Reading a nanobody interface: replacements against a cotton S-protein homolog

The target is an S-protein homolog from Gossypium (cotton), and the binder is a nanobody of 121 residues.

Target sequence: MNASPINWLLSLMHLFVASEAILPRHKVDVLIYNYLQNGTDLTVHCKSKDDDLGVHLLAFRNYYEFKFRPNLFGTTLFYCSMQWDGRMHWFDIYTSERDTCTYCLWNVKPEGPCLVEYKKVTCYSWNTDA

Starting binder sequence: QVQLVESGGGLVQAGGSLRLSCTASGYIFGIRIMAWYRQAPGKERELVAAITSRLRPGYADSVKGRFTISRDNTKNTVSLQMDSLKPEDTAVYYCNAEIRLVGSPELYDFWGQGTQVTVSS

The two are predicted to dock like this:
Amino acid sequence: MNASPINWLLSLMHLFVASEAILPRHKVDVLIYNYLQNGTDLTVHCKSKDDDLGVHLLAFRNYYEFKFRPNLFGTTLFYCSMQWDGRMHWFDIYTSERDTCTYCLWNVKPEGPCLVEYKKVTCYSWNTDA
Amino acid sequence: QVQLVESGGGLVQAGGSLRLSCTASGYIFGIRIMAWYRQAPGKERELVAAITSRLRPGYADSVKGRFTISRDNTKNTVSLQMDSLKPEDTAVYYCNAEIRLVGSPELYDFWGQGTQVTVSS
Repeated sequence: MNASPINWLLSLMHLFVASEAILPRHKVDVLIYNYLQNGTDLTVHCKSKDDDLGVHLLAFRNYYEFKFRPNLFGTTLFYCSMQWDGRMHWFDIYTSERDTCTYCLWNVKPEGPCLVEYKKVTCYSWNTDA
Repeated sequence: QVQLVESGGGLVQAGGSLRLSCTASGYIFGIRIMAWYRQAPGKERELVAAITSRLRPGYADSVKGRFTISRDNTKNTVSLQMDSLKPEDTAVYYCNAEIRLVGSPELYDFWGQGTQVTVSS
């Protein structure tokens, strides 16, 4: 009886189907780290259309974490203000159109946030006003 | 000032068609999402269809296959083609847009005044 490979495949198929990046209802975990410089506090305030996540003050290398399920329309957006040393910056920290991560780790640097993934770091510029 | 100007509502017999249109004007840096909501008497306002700036549409289950949303980014216009209309589609339809204004990093919701759609038996 070769139950181990068959049970393994069925278990993998359940995990594969239930956990894979195709399902828009999969829970997303966003982490925002202060990577400015030692002694510089980062103030983060994130919002979506329906939620205000409040103001969070982060010491250097500390982080703020929040979790959500993307909406079925694929239009989920969280945007954040990032403030330090009297300057305010904005960034869309998660959008369904851009992001495919389910564990989205952001290192916030002075020039912009960097998304850290396995073997890849993608850095973005801050949102600019017109 | 930003304005959303709607048109195309009215009275139609069941099985008929209407096309709603909405144009956003003003000092706009960019528009993320354009959408149509509706509210029937005694009911909560509900999302009908939405379309992203990259023209990816999404629909409520109750209208899939009957309604088509489209968007012209050069004119900041969203349209809703409504086919095979049913009496339960009767509602006030609202245009909605998520807009960043020139000079502000904030994202704001703007709403049209609403247009009545009435589907008779």

Residues are numbered sequentially along each chain, not by an antibody scheme. No laboratory affinity measurements support what follows; the structures and the outcomes alike are computed.

The site lies on one face of the target. Its strands contribute K47, L77, Y79, W90 and D92, and its loops contribute I22, S48, K49, F73, G74, T75, T76, S96, E97, N127, T128, D129 and A130. It therefore mixes positive charge (K47, K49), negative charge (D92, E97, D129), aromatic rings (F73, Y79, W90) and small residues. The starting binder has no reliable modelled pose. Each trial alters the template, meaning the best design so far, and a variant becomes the new template only if it is predicted to bind better. The replacements come first in each trial, so there is time to guess.

Trial 1. The replacement is S104N, in the binder's CDR3. Without a reliable starting pose, nothing can be said about what S104 touches. Binding was evaluated computationally for S104N, which is predicted to help binding, so N104 enters the template. The new model is clear enough to read, yet N104 makes no lasting contact with the target. The contacts do not explain the gain.

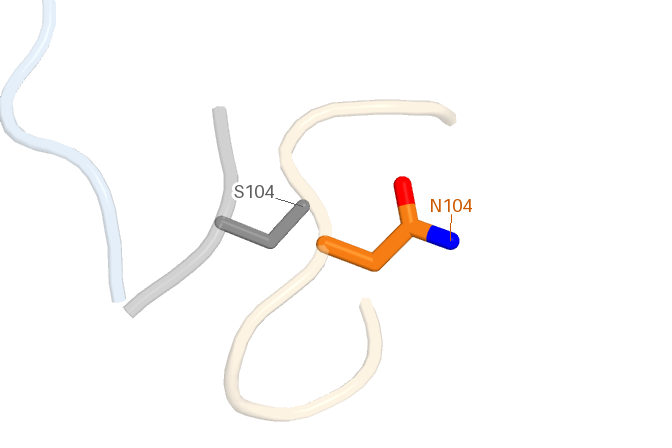
Close-up of S104N, with the old side chain in gray and the new one in orange; target residues would be blue, but none is close enough to be drawn. The close-ups each come from a single predicted structure, whose polar contacts are dashed; a bond that most other predictions lack is treated as absent in the text.

Trial 2. Four replacements arrive together: T52S and R54M in CDR2, R100N and P105N in CDR3. In the template, T52 hydrogen-bonds to the target's E97 and packs against it, R54 also packs on E97, R100 forms a salt bridge with D92, and P105 packs on W90. For this variant, predicted affinity falls far below the template's, which stays as it was. No reliable pose remains from which to read new contacts. One likely contributor is R100N, since asparagine has no charge to pair with D92, but the trial does not separate the four.

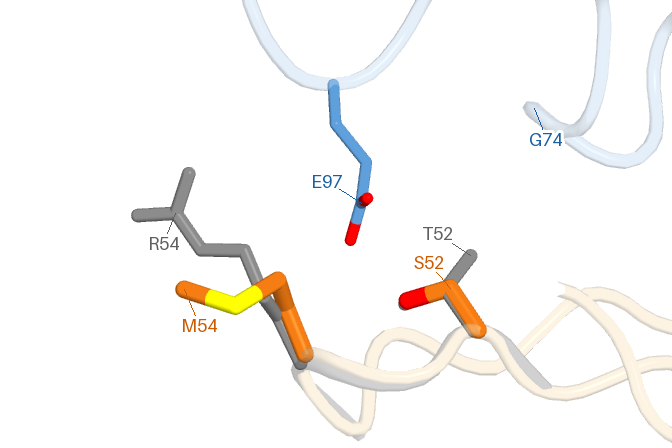
Close-up of R54M and T52S, the variant laid onto the earlier design's pose, with target residues G74 and E97.

Trial 3. The single replacement is F29S, in CDR1. F29 packs its aromatic ring on the target's A130. Our model estimates that F29S diminishes binding, and the template keeps F29. The variant has no dependable pose. A small, polar serine probably cannot replace the apolar surface that phenylalanine offers here.

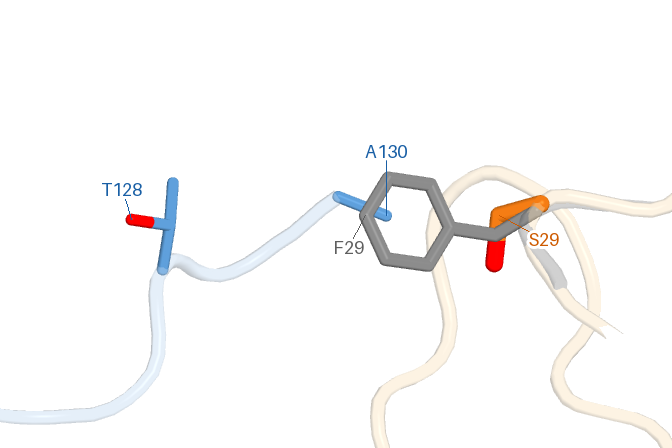
Close-up of F29S, the variant laid onto the earlier design's pose, with target residues T128 and A130.

Trial 4. Two CDR3 replacements are made, L101F and E106D. L101 has no lasting target contact, while E106 forms a salt bridge with K47. Introducing the pair is predicted to increase the binder's affinity for the target, and both F101 and D106 are carried forward. D106 keeps the salt bridge and adds a hydrogen bond to Y79, whereas F101 still lacks a steady contact. Elsewhere, E98 now packs on K49 and V102 on A130, while L107 no longer packs on Y79. The added bond at Y79 may help, though the two replacements are not separated.

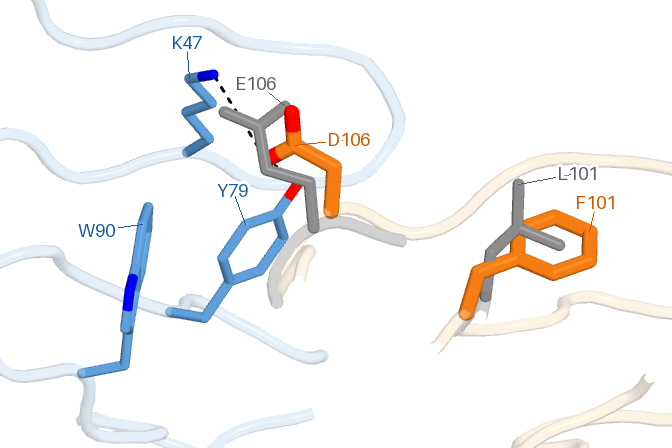
Close-up of E106D and L101F, with target residues K47, Y79 and W90.

Trial 5. The replacements are I33L in CDR1, T52E and R54H in CDR2, and G103K in CDR3. I33 packs on T75, T52 hydrogen-bonds to and packs on E97, R54 packs on E97, and G103 only grazes A130. Next to the template, this variant is predicted to bind the target much worse, so none of the four is kept. Its pose is too uncertain to show new contacts. T52E would bring a negative charge towards the negative E97, a probable source of repulsion, although the other three changes may share the blame.

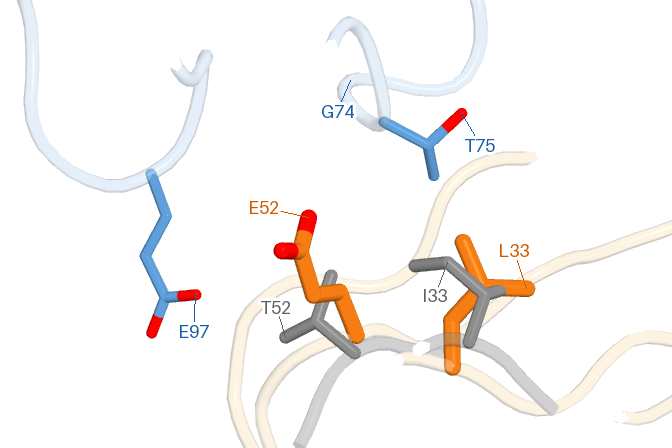
Close-up of T52E and I33L, with target residues G74, T75 and E97.

Trial 6. The replacements are G58N in CDR2 and G103R in CDR3. Both glycines touch the target only lightly, G58 at F73 and G103 at A130. In our computational screen, the pair is predicted to weaken binding, and the template is unchanged. N58 actually gains contacts, packing on F73 and hydrogen-bonding to its backbone, while R103 holds A130 no more firmly than glycine did. The contacts gained do not account for the loss.

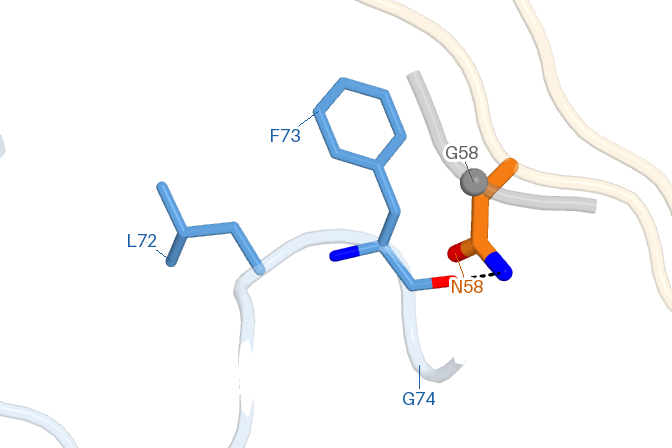
Close-up of G58N, with target residues L72, F73 and G74.

Trial 7. The single replacement is I33S. I33 packs on the target's T75. Binding was evaluated computationally for I33S, which is predicted to hurt binding on this template, so I33 stays. S33 makes only slight contact with T75. F29 gains packing on D129, but E98 loses its packing on K49, V102 its packing on A130, and D106 its hydrogen bond to Y79. The smaller serine probably fills less of the space beside T75.

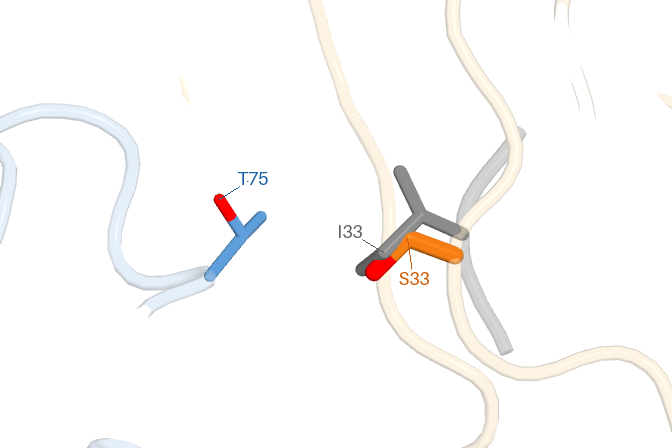
Close-up of I33S, with target residue T75.

Trial 8. The replacements are R32H in CDR1, R54G in CDR2 and F101L in CDR3. R32 hydrogen-bonds to the backbone of T75 and packs on L77, R54 packs on E97, and F101 has no steady contact. For this trio, predicted affinity decreases relative to the template, which is retained. H32 keeps L77 but loses the bond to T75. G54 gives up side-chain packing for a hydrogen bond from its own backbone to E97, and L101 just reaches A130. F29 now packs on D129, and L107 packs on Y79 and bonds to it through its backbone. Against that, T52 loses its packing on E97, V102 its packing on A130, and D106 its bond to Y79. The lost polar contacts may outweigh the gains.

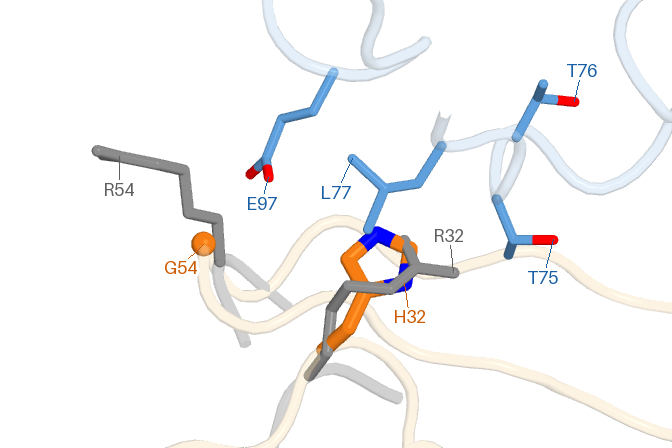
Close-up of R32H and R54G, with target residues T75, T76, L77 and E97.

Trial 9. R32H is paired with I99A, in CDR3. R32 has the contacts just described, and I99 makes no steady contact with the target. Our model estimates that the pair diminishes binding severely, and neither is kept. The whole pose shifts. H32 still packs on L77 but lacks the hydrogen bond to T75, A99 has no lasting contact, D106 loses its bond to Y79, and L107 gains packing on Y79. These contact changes alone do not explain so large a drop.

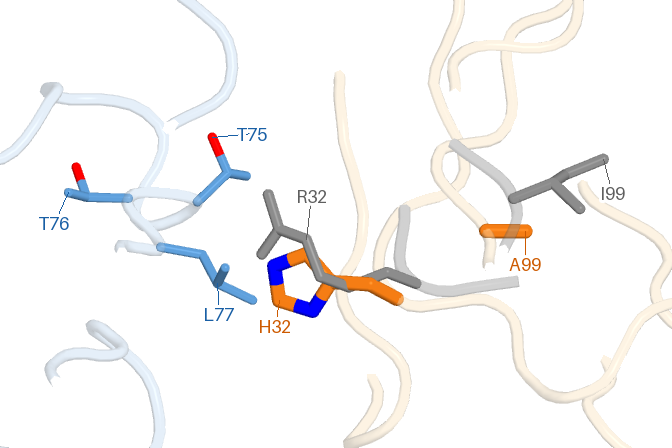
Close-up of R32H and I99A, with target residues T75, T76 and L77.

Trial 10. The replacements are T52V, R54K and R56K in CDR2, and G103W in CDR3. T52 bonds to and packs on E97, R54 packs on E97, R56 lightly touches it, and G103 grazes A130. Introducing all four is predicted to decrease the binder's affinity for the target greatly, so the template stands. No trustworthy pose is left to read. Valine lacks the hydroxyl of threonine and cannot replace its hydrogen bond to E97, which may be part of the cause.

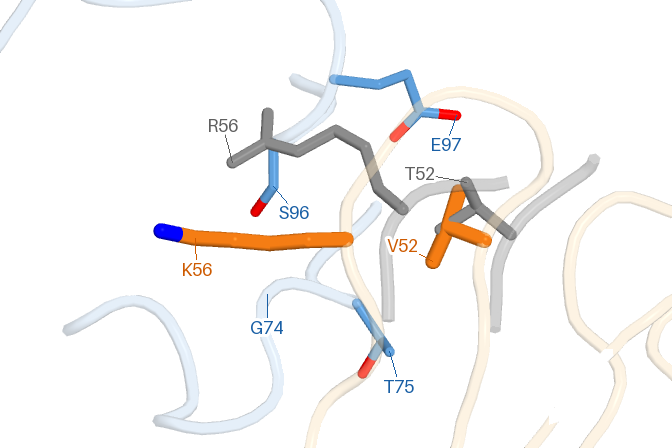
Close-up of T52V and R56K, with target residues G74, T75, S96 and E97.

Trial 11. The replacements are A50L, G58R and Y59N, in and around CDR2, and D106Y in CDR3. A50 lightly touches F73 and T75, G58 and Y59 lightly touch F73, and D106 has its salt bridge with K47 and hydrogen bond to Y79. Next to the template, this variant is predicted to bind the target worse, and it is set aside. The pose shifts. L50 packs on T75, R58 packs on F73 and bonds to its backbone, N59 loses steady contact, and L107 gains packing on Y79. Y106 packs on K47 and Y79, while F29 leaves A130, R54 leaves E97 and A60 leaves F73. Tyrosine's lack of a negative charge to pair with K47 is one plausible cost among several.

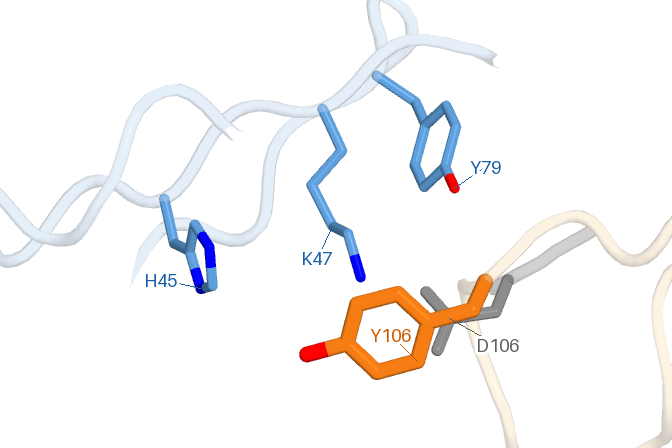
Close-up of D106Y, with target residues H45, K47 and Y79.

Trial 12. The replacements are R32H, I33S, R54G and F101L, combining those of trials 7 and 8 on the same template. The old contacts are R32 with T75 and L77, I33 with T75, and R54 with E97; F101 has none that last. In our computational screen, the set is predicted to strengthen binding, and all four enter the template. H32 now keeps both the bond to T75's backbone and the packing on L77, and S33 packs properly on T75. G54 bonds to E97 through its backbone, and L101 grazes A130. F29 gains T128 and D129, and T52 gains packing on T75 but loses it on E97. E98 no longer packs on K49, nor V102 on A130. The replacements appear to depend on one another, perhaps because H32 and S33 share T75.

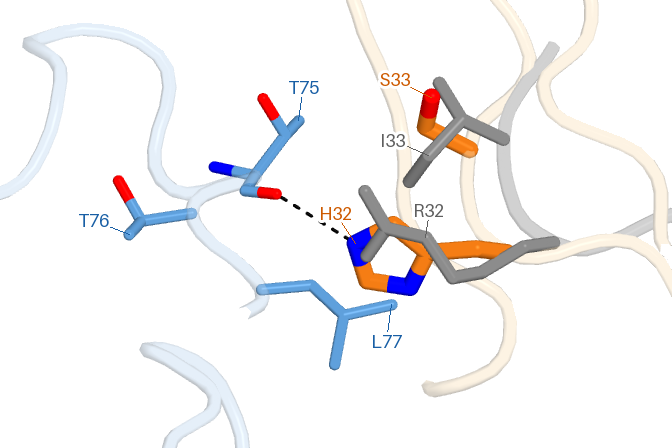
Close-up of R32H and I33S, with target residues T75, T76 and L77.

Trial 13. The replacements are S33R, G58N and D106E. S33 packs on T75, G58 lightly touches F73, and D106 forms its salt bridge with K47. Binding was evaluated computationally for the trio, which is predicted to hurt binding badly; the template is kept. E106 retains the salt bridge, and N58 packs on F73 and bonds to its backbone. R33 still packs on T75 but sits near K49, a like charge. T52 regains packing on E97 but loses T75, and F29 loses T128 and D129. Repulsion between R33 and K49 is a likely contributor.

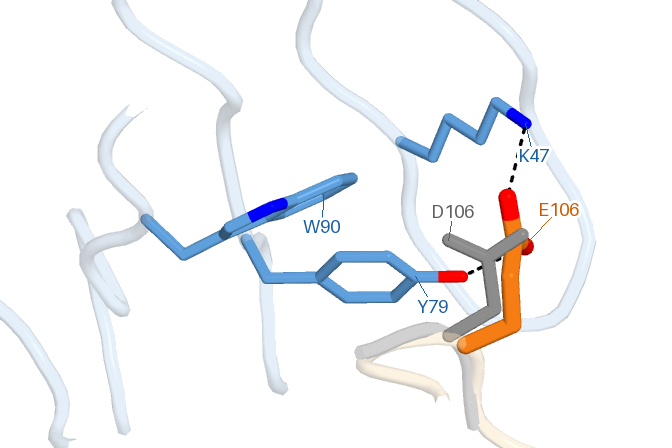
Close-up of D106E, with target residues K47, Y79 and W90.

Trial 14. The replacements are S33N in CDR1 and P105I in CDR3. S33 packs on T75, and P105 packs on W90. For this pair, predicted affinity drops far below the template's, and neither is adopted. With no dependable pose, the contacts cannot explain the result or say which replacement matters more.

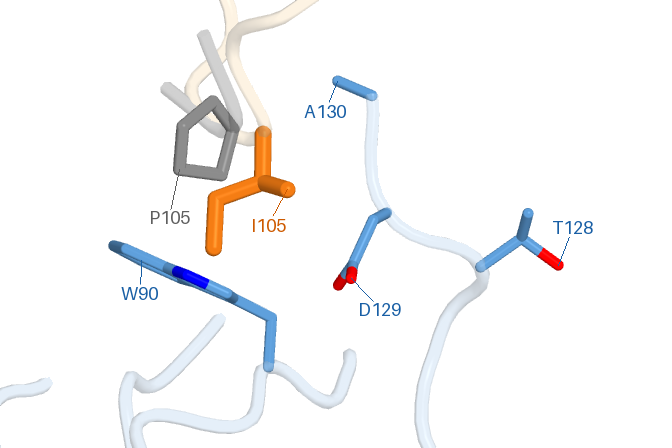
Close-up of P105I, the variant laid onto the earlier design's pose, with target residues W90, T128, D129 and A130.

Trial 15. Three CDR3 replacements are made: E98Y, P105A and L107M. E98 forms a salt bridge with K49, P105 packs on W90, and L107 packs on L77 and Y79 while its backbone bonds to Y79. Our model estimates that the trio boosts binding, and all three are carried forward. Y98 packs on K49 and hydrogen-bonds to its backbone. A105 still packs on W90, and M107 preserves every contact of L107. T52 regains packing on E97, and R100 gains packing on A130. The new contacts of Y98 may more than repay the lost charge pair, but no variant isolates it.

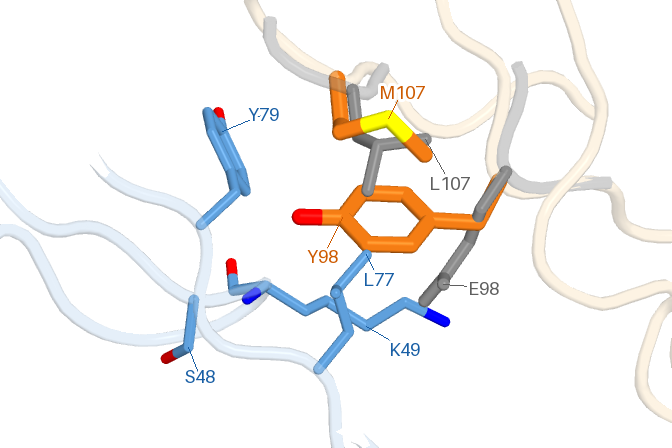
Close-up of L107M and E98Y, with target residues S48, K49, L77 and Y79.

Trial 16. The single replacement is G103Y. G103 now shares a backbone-to-backbone hydrogen bond with A130. Introducing G103Y is predicted to decrease the binder's affinity for the target, so glycine remains. Y103 packs on D129 and A130 but loses that bond. N104 gains packing on W90 and a backbone bond to it, and D106 packs on K47. In exchange, F29 and R100 leave A130, and A105 leaves W90. The bulk of tyrosine probably disturbs a close backbone contact that glycine permits.

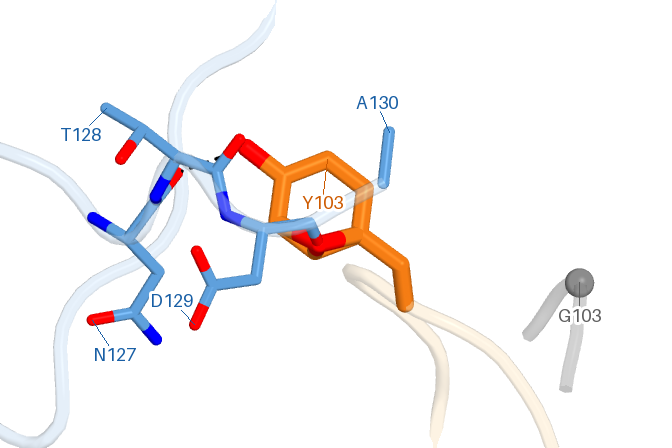
Close-up of G103Y, the old binder laid onto the new pose, with target residues N127, T128, D129 and A130.

Trial 17. The replacements are T52N, G54E and G58K in CDR2, and L101I in CDR3. T52 packs on T75 and E97 and bonds to E97, G54 bonds to E97 through its backbone, and G58 and L101 only graze F73 and A130. Next to the template, this variant is predicted to bind the target far worse, and the template stands. N52 and E54 both pack on E97, but neither hydrogen bond survives. K58 packs on F73 and bonds to the backbone of L72, while I101 touches A130 as lightly as before. F29 and R100 gain W90, D106 gains Y79, R56 leaves E97 and A60 leaves F73. Placing the negative E54 against E97 is a likely cost.

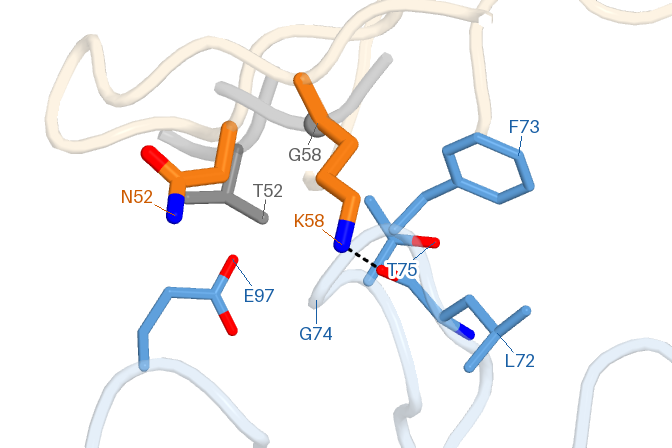
Close-up of T52N and G58K, with target residues L72, F73, G74, T75 and E97.

The best design overall is the variant from trial 15, predicted to bind far better than the starting binder, with a confidently modelled interface.

Final binder sequence: QVQLVESGGGLVQAGGSLRLSCTASGYIFGIHSMAWYRQAPGKERELVAAITSGLRPGYADSVKGRFTISRDNTKNTVSLQMDSLKPEDTAVYYCNAYIRLVGNADMYDFWGQGTQVTVSS

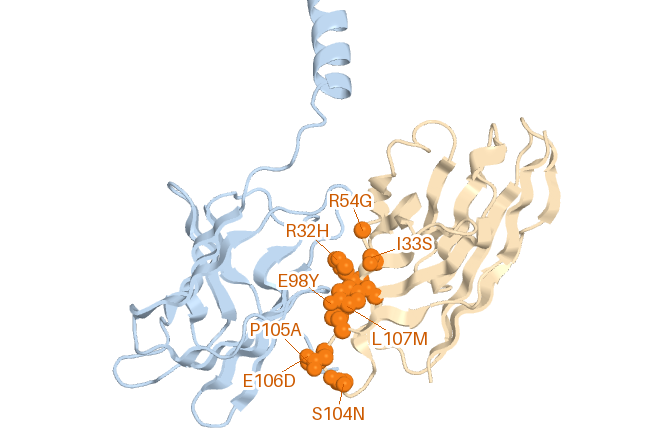
The whole final complex, with the target pale blue, the binder pale orange and the side chains that differ from the start shown as orange spheres.

What does this target want from a binder? The predictions favor charges that match its own. D106 and D109 form salt bridges with K47 and K49, and R100 pairs with D92. At 106, a shift from glutamate to aspartate belongs to a successful pair, while tyrosine and a return to glutamate appear only in losing sets.

Around E97, the predictions favor T52, which supplies a hydrogen bond and packing, R56, and a glycine at 54 that bonds through its backbone. Every set that alters T52 loses, including changes to serine, glutamate, valine and asparagine, though always with other changes. Negative side chains here are best avoided.

At T75 and L77, H32 and S33 work together in the best design; I33S alone, or R32H without it, is predicted to do worse. An aromatic F29 is favored beside T128, D129 and A130, and its loss to serine is a clean, single-replacement result. G103 should stay glycine: tyrosine alone weakens predicted binding, and lysine, arginine and tryptophan appear only in losing sets.

Y98 on K49, a small A105 on W90, and an apolar M107 on L77 and Y79 complete the CDR3 surface, though they arrived together and cannot be ranked. L47, A50 and A60 cover F73. Larger side chains at G58 reach F73 too, yet every set containing one loses. An added contact is not, by itself, a predicted gain.